# Design review: a minibinder for (4S)-4-hydroxy-5-phosphonooxypentane-2,3-dione isomerase

The target was bacterial (4S)-4-hydroxy-5-phosphonooxypentane-2,3-dione isomerase.

Target sequence: MYIVHVFVHVKPDHIEAFKAATIENARNGVQEPGIARFDVIQQADDPTRFVLIEVYRTPDDPAKHKETAHYTQWREVCEPLLAEPRSRVVYDNVFPDEQGW

Starting binder sequence: SRSERLLRETLDFLRDLLSKAKSPVSRAKIEAMIAELESEDTPLAVLEIYVLLMESYRRAVELMGREDDEFITQFVGFFFAIFEARKARRRR

Structure prediction before any mutation:
């Protein structure tokens, strides 16, 4: 699997708008054949910080996600809500194996 | 005033979006947003969110080079989700 963690820092007065928009993007994203999983998690001790856990089936599938209308719409809606630019780190799965996703 | 200008601009945007929307569900969502804006003294912070969404829509149309019914339906989903989230919080 090709796994991406996106680290997001949201302006404090925009947390609920960010959550609502990002849930909508995740609902559309999980319907993409190249996305096995799309989780949105909020840091327990800092409500302004989130991780998007994006599990792609191939290294080419993130580019396909970024070509969708829902991704472009989400980016334009959410970019002004962020306190700083988002960052990302890529991972390979160690456990579970491919059958477990 | 700036608030009156932003409200008028936001309402004009939503009415234009309504004229383009074909999905009955999308049209109902846009109508609900128009009705709420028309029926209340809308705080400036709420108007600023609507301006942000309007600007985000225009940028997304420019970047994607499309404004068909599927595109509008997806964006109205984002807009309405934010609208409902703020409405639910106001009731609490």
């Amino acid at each position: 699997m090709y796994i991406v963690h996106v680290f997001v820092h949201v302006k404090p007065d925009h947390i609920e708008a960010f959550k609502a928009a990002t849930i909508e993007n995740a609902r559309n994203g999980v319907q993409e054949p190249g996305i096995a999983r799309f989780d949105v998690i909020q840091q327990a001790d800092d409500p302004t910080r989130f991780v998007l856990i994006e599990v792609y089936r191939t290294p080419d599938d993130p580019a396909k996600h970024k070509e969708t209308a829902h991704y472009t719409q989400w980016r334009e809606v959410c970019e002004p809500l962020l306190a700083e630019p988002r960052s990302r780190v890529v991972y390979d799965n160690v456990f579970p194996d491919e059958q477990g996703w | 005033s700036r608030s009156e200008r932003l409200l008028r601009e936001t309402l004009d945007f939503l009415r234009d979006l309504l004229s383009k929307a074909k999905s009955p569900v999308s049209r109902a969502k846009i109508e609900a947003m128009i009705a709420e804006l028309e029926s209340e003294d809308t705080p400036l912070a709420v108007l600023e969110i609507y301006v942000l969404l309007m600007e985000s829509y225009r940028r997304a149309v420019e970047l994607m080079g499309r404004e068909d019914d599927e595109f509008i339906t997806q964006f109205v989903g984002f807009f309405f989700a934010i609208f409902e989230a703020r409405k639910a919080r106001r009731r609490r």

All structures and effects on binding are a prediction model's estimates, presumably reasonable but not measured.

## The middle of helix 4

With G77A, predicted binding came out weaker than for the starting design, which served as the first template. Gly77, in the binder's helix 4, only grazed target Glu24, and alanine did the same. The added methyl group gained nothing, while binder Ala60 lost its contact with target Gln73, perhaps through a small shift between the helices. Glycine was retained.

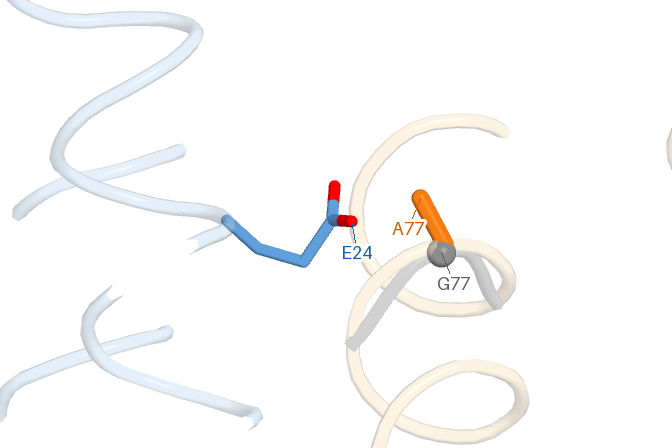
G77A beside target Glu24, with the old side chain in gray, the new one in orange and the target residue in blue. These views use one predicted model apiece and draw its polar contacts as dashes; the text follows the consensus of the predictions, so the two can differ.

The binder was changed by F78M. What followed for predicted binding was a large enhancement. Phe78 had lain against target Ala21, Glu24, Asn25, His70, Gln73 and Trp74. Methionine kept Ala21, Gln73 and Trp74 and also reached target Val77. Its flexible, nonpolar chain may fit between these target helices better than a rigid ring, despite the smaller footprint. This mutant became the template.

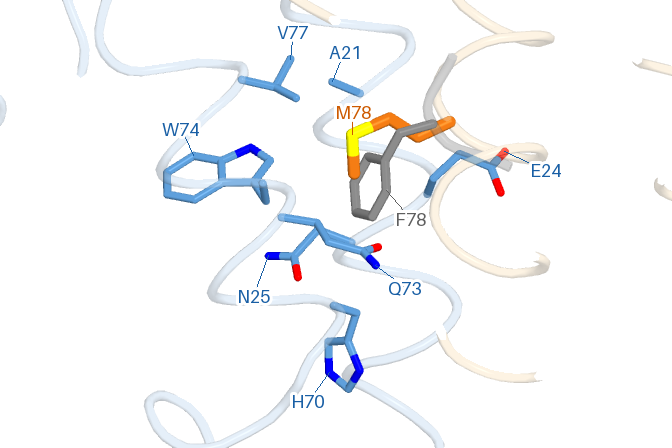
F78M among target Ala21, Glu24, Asn25, His70, Gln73, Trp74 and Val77.

## Helices 3 and 4 along target Ala69 to Val77

With L63R introduced in helix 3, the predicted affinity held steady. Leu63 had rested against target Thr72 and Glu76. Arginine kept the Thr72 contact and formed a salt bridge with Glu76, but it also brought a positive charge close to target Arg75. Attraction and repulsion may have cancelled. Farther away, binder Arg86 lost its hydrogen bond to the backbone of target Asp13. The edit was not kept.

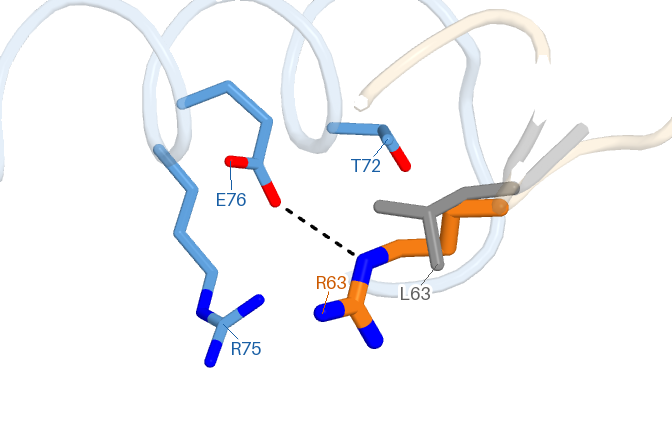
L63R near target Thr72, Arg75 and Glu76.

With F71V in helix 4, modelled binding came out weaker than for the template. Phe71 had covered target Ala69 and Gln73 while its backbone hydrogen-bonded to Gln73. Valine preserved only the backbone bond, and binder Phe75 also lost its packing against Gln73. A new hydrogen bond from binder Gln74 to target Asn28 apparently did not make up for the missing ring, and the template stood.

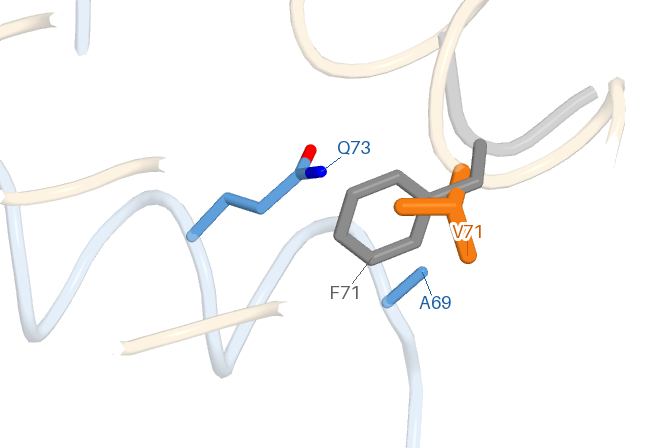
F71V with target Ala69 and Gln73.

The next mutant carried S56G+F71V, and the computed result was no net effect on binding. Val71 again kept only its backbone bond. In helix 3, glycine gave up Ser56's hydrogen bond to the backbone of target Glu76 and most of its contact with Glu76 and Val77. Binder Ala60 now met target Thr72 and Glu76, although binder Leu53, Leu63 and Phe75 lost packing. Since F71V alone had been harmful, S56G seemed to compensate, possibly by letting helix 3 settle differently. Neither edit was adopted from this mutant.

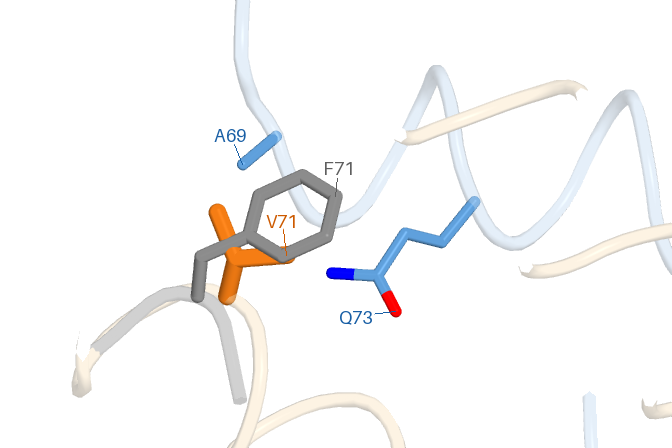
The F71V edit of S56G+F71V, with target Ala69 and Gln73.

## From end to end of helix 4

With R89A introduced, the expected affinity was essentially unchanged. Arg89, near the binder's C-terminus, had only brushed target Glu16, and alanine had no consistent partner. The bond from binder Arg86 to target Asp13 disappeared again without a net cost, suggesting that these peripheral polar contacts contributed little. The template kept Arg89.

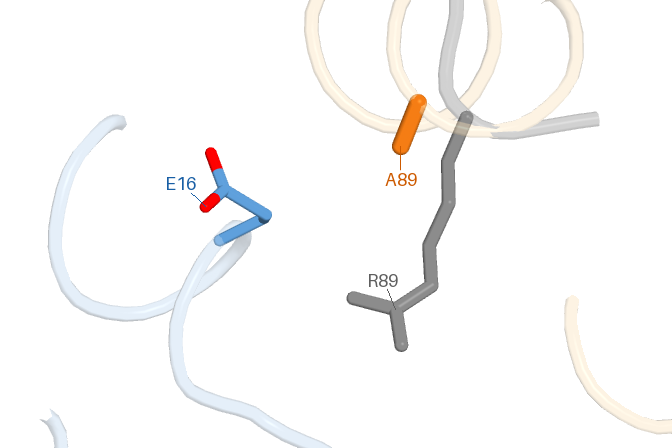
R89A near target Glu16.

With F71M, predicted binding came out far weaker than for the template. Like valine, methionine retained the backbone bond to target Gln73 but lost the side-chain contacts with Ala69 and Gln73. Binder Gln74 gained contact with target His70, and binder Arg86 lost its bond to target Asp13. Both replacements of Phe71 suggested that the site favors a flat aromatic face over other nonpolar shapes, though the contacts did not explain why methionine cost more. Phe71 stayed.

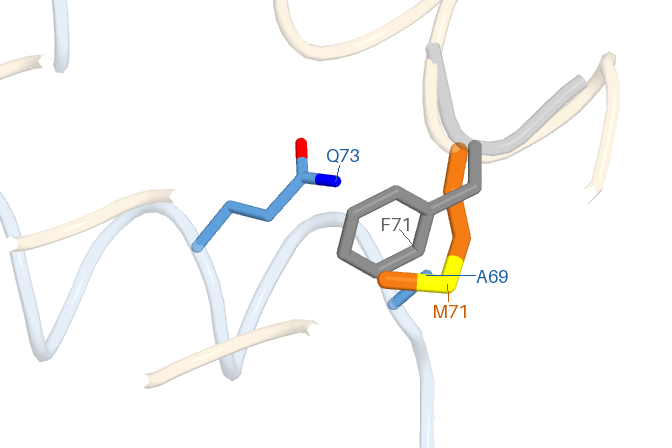
F71M with target Ala69 and Gln73.

The binder was changed by M78R+A81L. What followed was a large predicted impairment, and the mutant was dropped. In the template, Met78 sat among target Ala21, Gln73, Trp74 and Val77, and binder Ala81 lay against target Ala20 and Glu24. The mutant could not be placed reliably on the target, so its contacts were unknown. Burying a charge at 78 and crowding a close approach at 81 were both plausible causes, and they could not be separated.

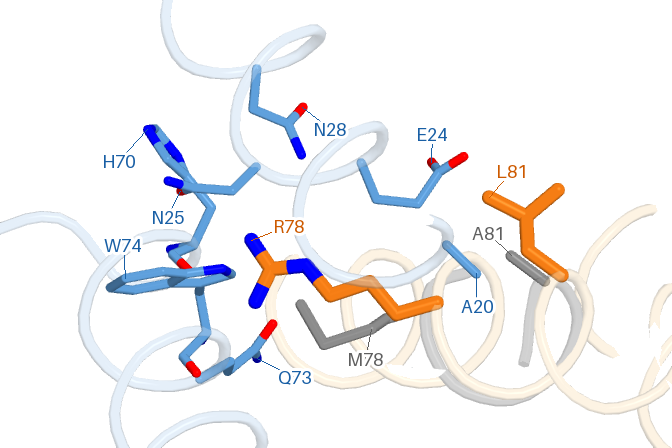
M78R+A81L laid onto the template's pose, with target Ala20, Glu24, Asn25, Asn28, His70, Gln73 and Trp74.

## The edges of the interface

With I49S+M64F introduced at opposite ends of helix 3's contact face, the modelled affinity held steady. Serine gave up Ile49's contact with target His14. Met64 had touched target Ala69 and Thr72, whereas phenylalanine touched Thr68 and Ala69. Binder Ala60 gained packing, while binder Leu63 and Arg86 lost contacts. Either both edits were tolerated or their effects offset each other, and neither was kept.

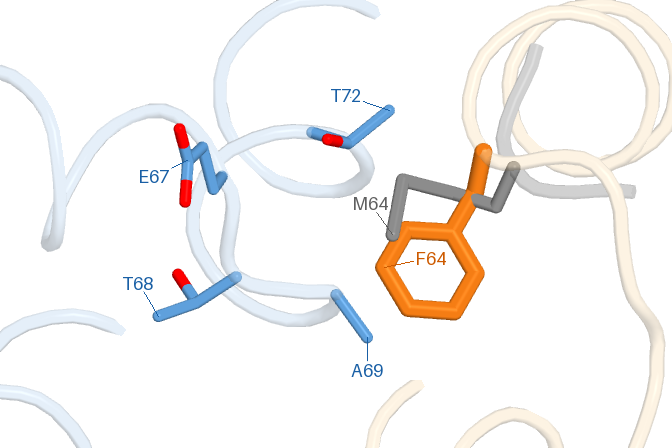
The M64F edit of I49S+M64F, with target Glu67, Thr68, Ala69 and Thr72.

With M64H+R89Q, computed binding came out far weaker than for the template, which was retained. His64 lay against target Thr68, Ala69 and Thr72 and hydrogen-bonded to Thr72. Binder Gln89, like the arginine before it, only skimmed target Glu16. These contacts did not explain the loss. Because alanine had been tolerated at 89, the cost of partly burying a polar histidine was the likelier cause, but neither edit was tested alone.

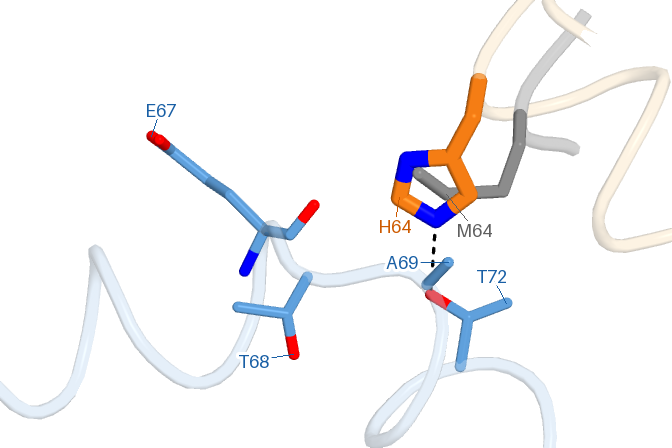
The M64H edit of M64H+R89Q, with target Glu67, Thr68, Ala69 and Thr72.

## Around binder Gln74 and the middle of helix 3

The binder was changed by Q74L+I82Y, both in helix 4, and predicted binding was greatly impaired. Gln74 had lightly touched target Asn28, Ala69, His70 and Gln73, while leucine pressed against Ala69 and His70. Binder Ile82 had fitted against target Ala17 and Ala21, but tyrosine exchanged Ala21 for Glu16. Binder Phe75, Ala81 and Arg86 also lost contacts, although Ala60 gained target Glu76. An oversized ring at 82, the loss of a polar amide at 74, or both may have been responsible. The pair was discarded.

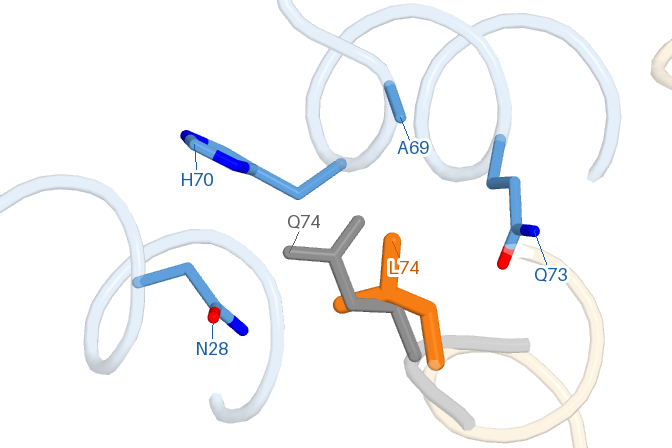
The Q74L edit of Q74L+I82Y, with target Asn28, Ala69, His70 and Gln73.

With S56G+Q74N introduced, the predicted affinity fell. Gly56 again gave up the bond to target Glu76 as binder Ala60 gained target Thr72 and Glu76. The shorter Asn74 remained in loose contact with target Asn28, His70 and Gln73. Along helix 4, contact with target Ala20 passed from Ala81 to Ile82, and Phe75 and Arg86 lost contacts. As S56G had seemed helpful alongside F71V, suspicion fell on Q74N, without direct proof. The template was unchanged.

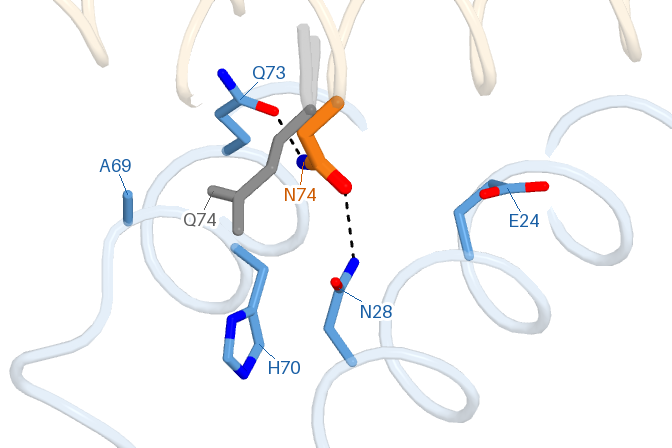
The Q74N edit of S56G+Q74N, with target Glu24, Asn28, Ala69, His70 and Gln73.

With L53V+S56G, modelled binding came out stronger than for the template. Valine preserved Leu53's contact with target Val77, while Gly56 lost serine's hydrogen bond and only grazed target Glu76 and Val77. Binder Ala60 once more gained target Thr72 and Glu76, and binder Phe75, Ala81 and Arg86 lost contacts. Smaller residues one turn apart may have let helix 3 lie closer to the target, although the gain could be credited only to the pair. This mutant became the template.

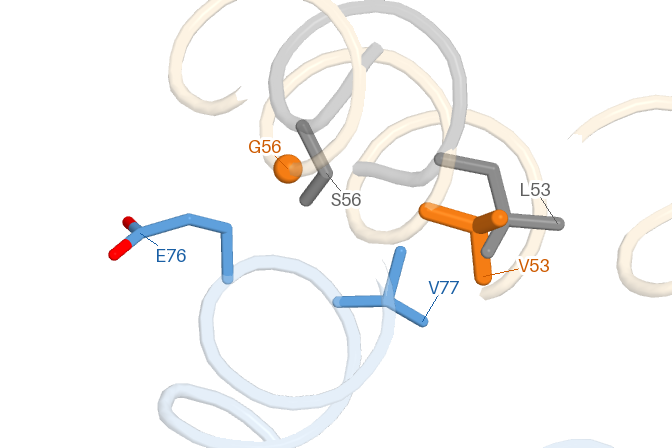
L53V+S56G facing target Glu76 and Val77.

The new template was changed by L52F+F75Y. What followed for computed binding was a large impairment. In helix 3, Leu52 had been loosely near target His14, Pro80 and Leu81, and phenylalanine made firmer contact with Pro80. In helix 4, Tyr75 lost the backbone hydrogen bond that Phe75 had made to target Gln73. Binder Arg59 also lost its bond to the backbone of target Glu76, and binder Met64 left target Thr68. Extra bulk at either site may have unseated the helices, and neither edit was kept.

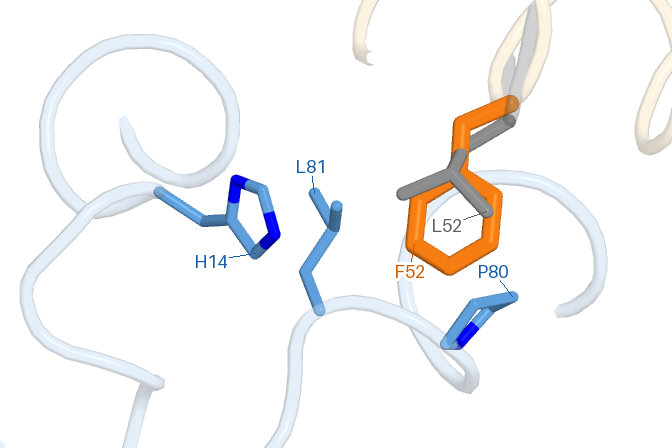
The L52F edit of L52F+F75Y, with target His14, Pro80 and Leu81.

With Q74E introduced, the predicted affinity fell sharply. Where glutamine had made only glancing contacts, glutamate lay against target His70 and hydrogen-bonded to its backbone. Yet binder Arg59 lost its bond to the backbone of target Glu76, and binder Met64 lost target Thr68 and Ala69. Stripping water from a carboxylate, together with a looser helix 3, may have cost more than the new bond returned. Gln74 was retained.

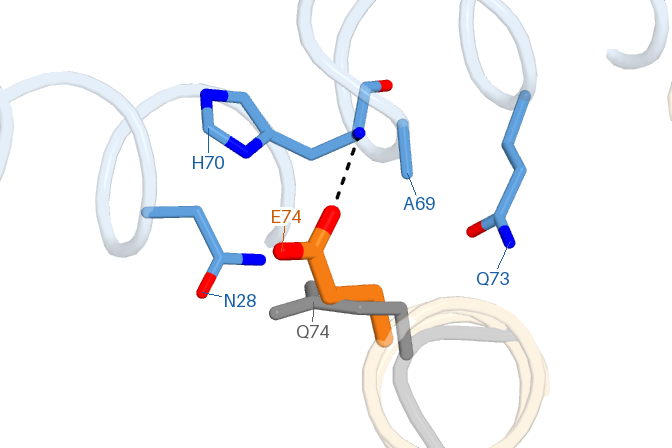
Q74E with target Asn28, Ala69, His70 and Gln73.

## The C-terminal part of helix 4

With R86L, predicted binding came out stronger than for the template. In that template Arg86 only brushed target Asp13 and Glu16, and leucine made similarly light contact with Glu16 and Ala17. The gains appeared elsewhere: binder Gln74 settled against target Gln73, and binder Arg89 hydrogen-bonded to the backbone of target Asp13. The benefit may therefore have been indirect, perhaps from easing the crowding of positive charges at this end of the helix. The edit was kept.

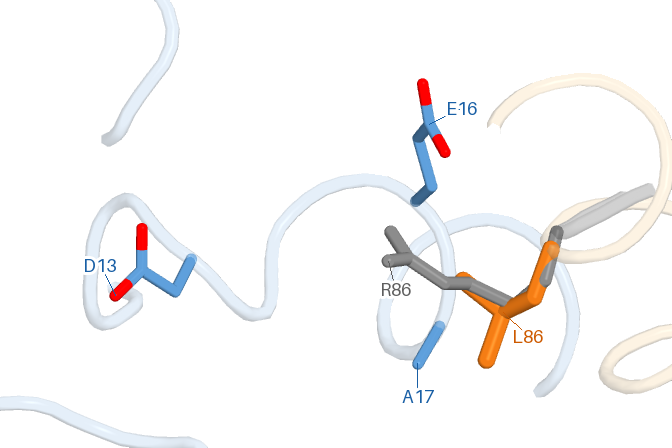
R86L near target Asp13, Glu16 and Ala17.

## The whole interface

The best design of the series carried L53V+S56G+F78M+R86L. It was predicted to bind far better than the starting design, and its interface was modelled with confidence.

Final binder sequence: SRSERLLRETLDFLRDLLSKAKSPVSRAKIEAMIAELESEDTPLAVLEIYVLVMEGYRRAVELMGREDDEFITQFVGMFFAIFEALKARRRR

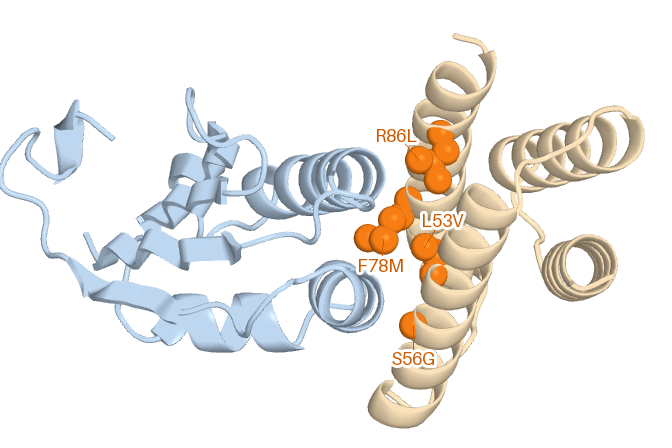
The final complex, with the target in pale blue, the binder in pale orange and the side chains changed by L53V+S56G+F78M+R86L as orange spheres.

On binder helix 4, the predictions favored a flexible, nonpolar methionine at 78, reaching target Ala21, Trp74 and Val77, and an aromatic ring at 71 over target Ala69 and Gln73. The backbones of binder Phe71 and Phe75 both hydrogen-bonded to that same Gln73. Neutral glutamine was preferred at 74, glycine over alanine at 77, and leucine over arginine at 86. The best design also kept Ala81 and Ile82 against the target helix bearing Ala17, Ala21 and Glu24.

On helix 3, they favored the compact pairing of Val53 and Gly56 opposite target Val77. Binder Ala60 lay close to the target, Arg59 formed a salt bridge with target Glu76, and a nonpolar residue at 64 covered target Thr68 and Ala69. Binder positions 63 and 89, and possibly 49, tolerated some change.

The predictions argued against valine or methionine at 71 and a negative charge at 74. Less certainly, because the edits came in pairs, they disfavored a charge at 78, histidine at 64 and added bulk at 52, 75, 81 or 82. Overall, they favored a close fit of mostly nonpolar side chains, and a new hydrogen bond or salt bridge was no guarantee of better predicted binding.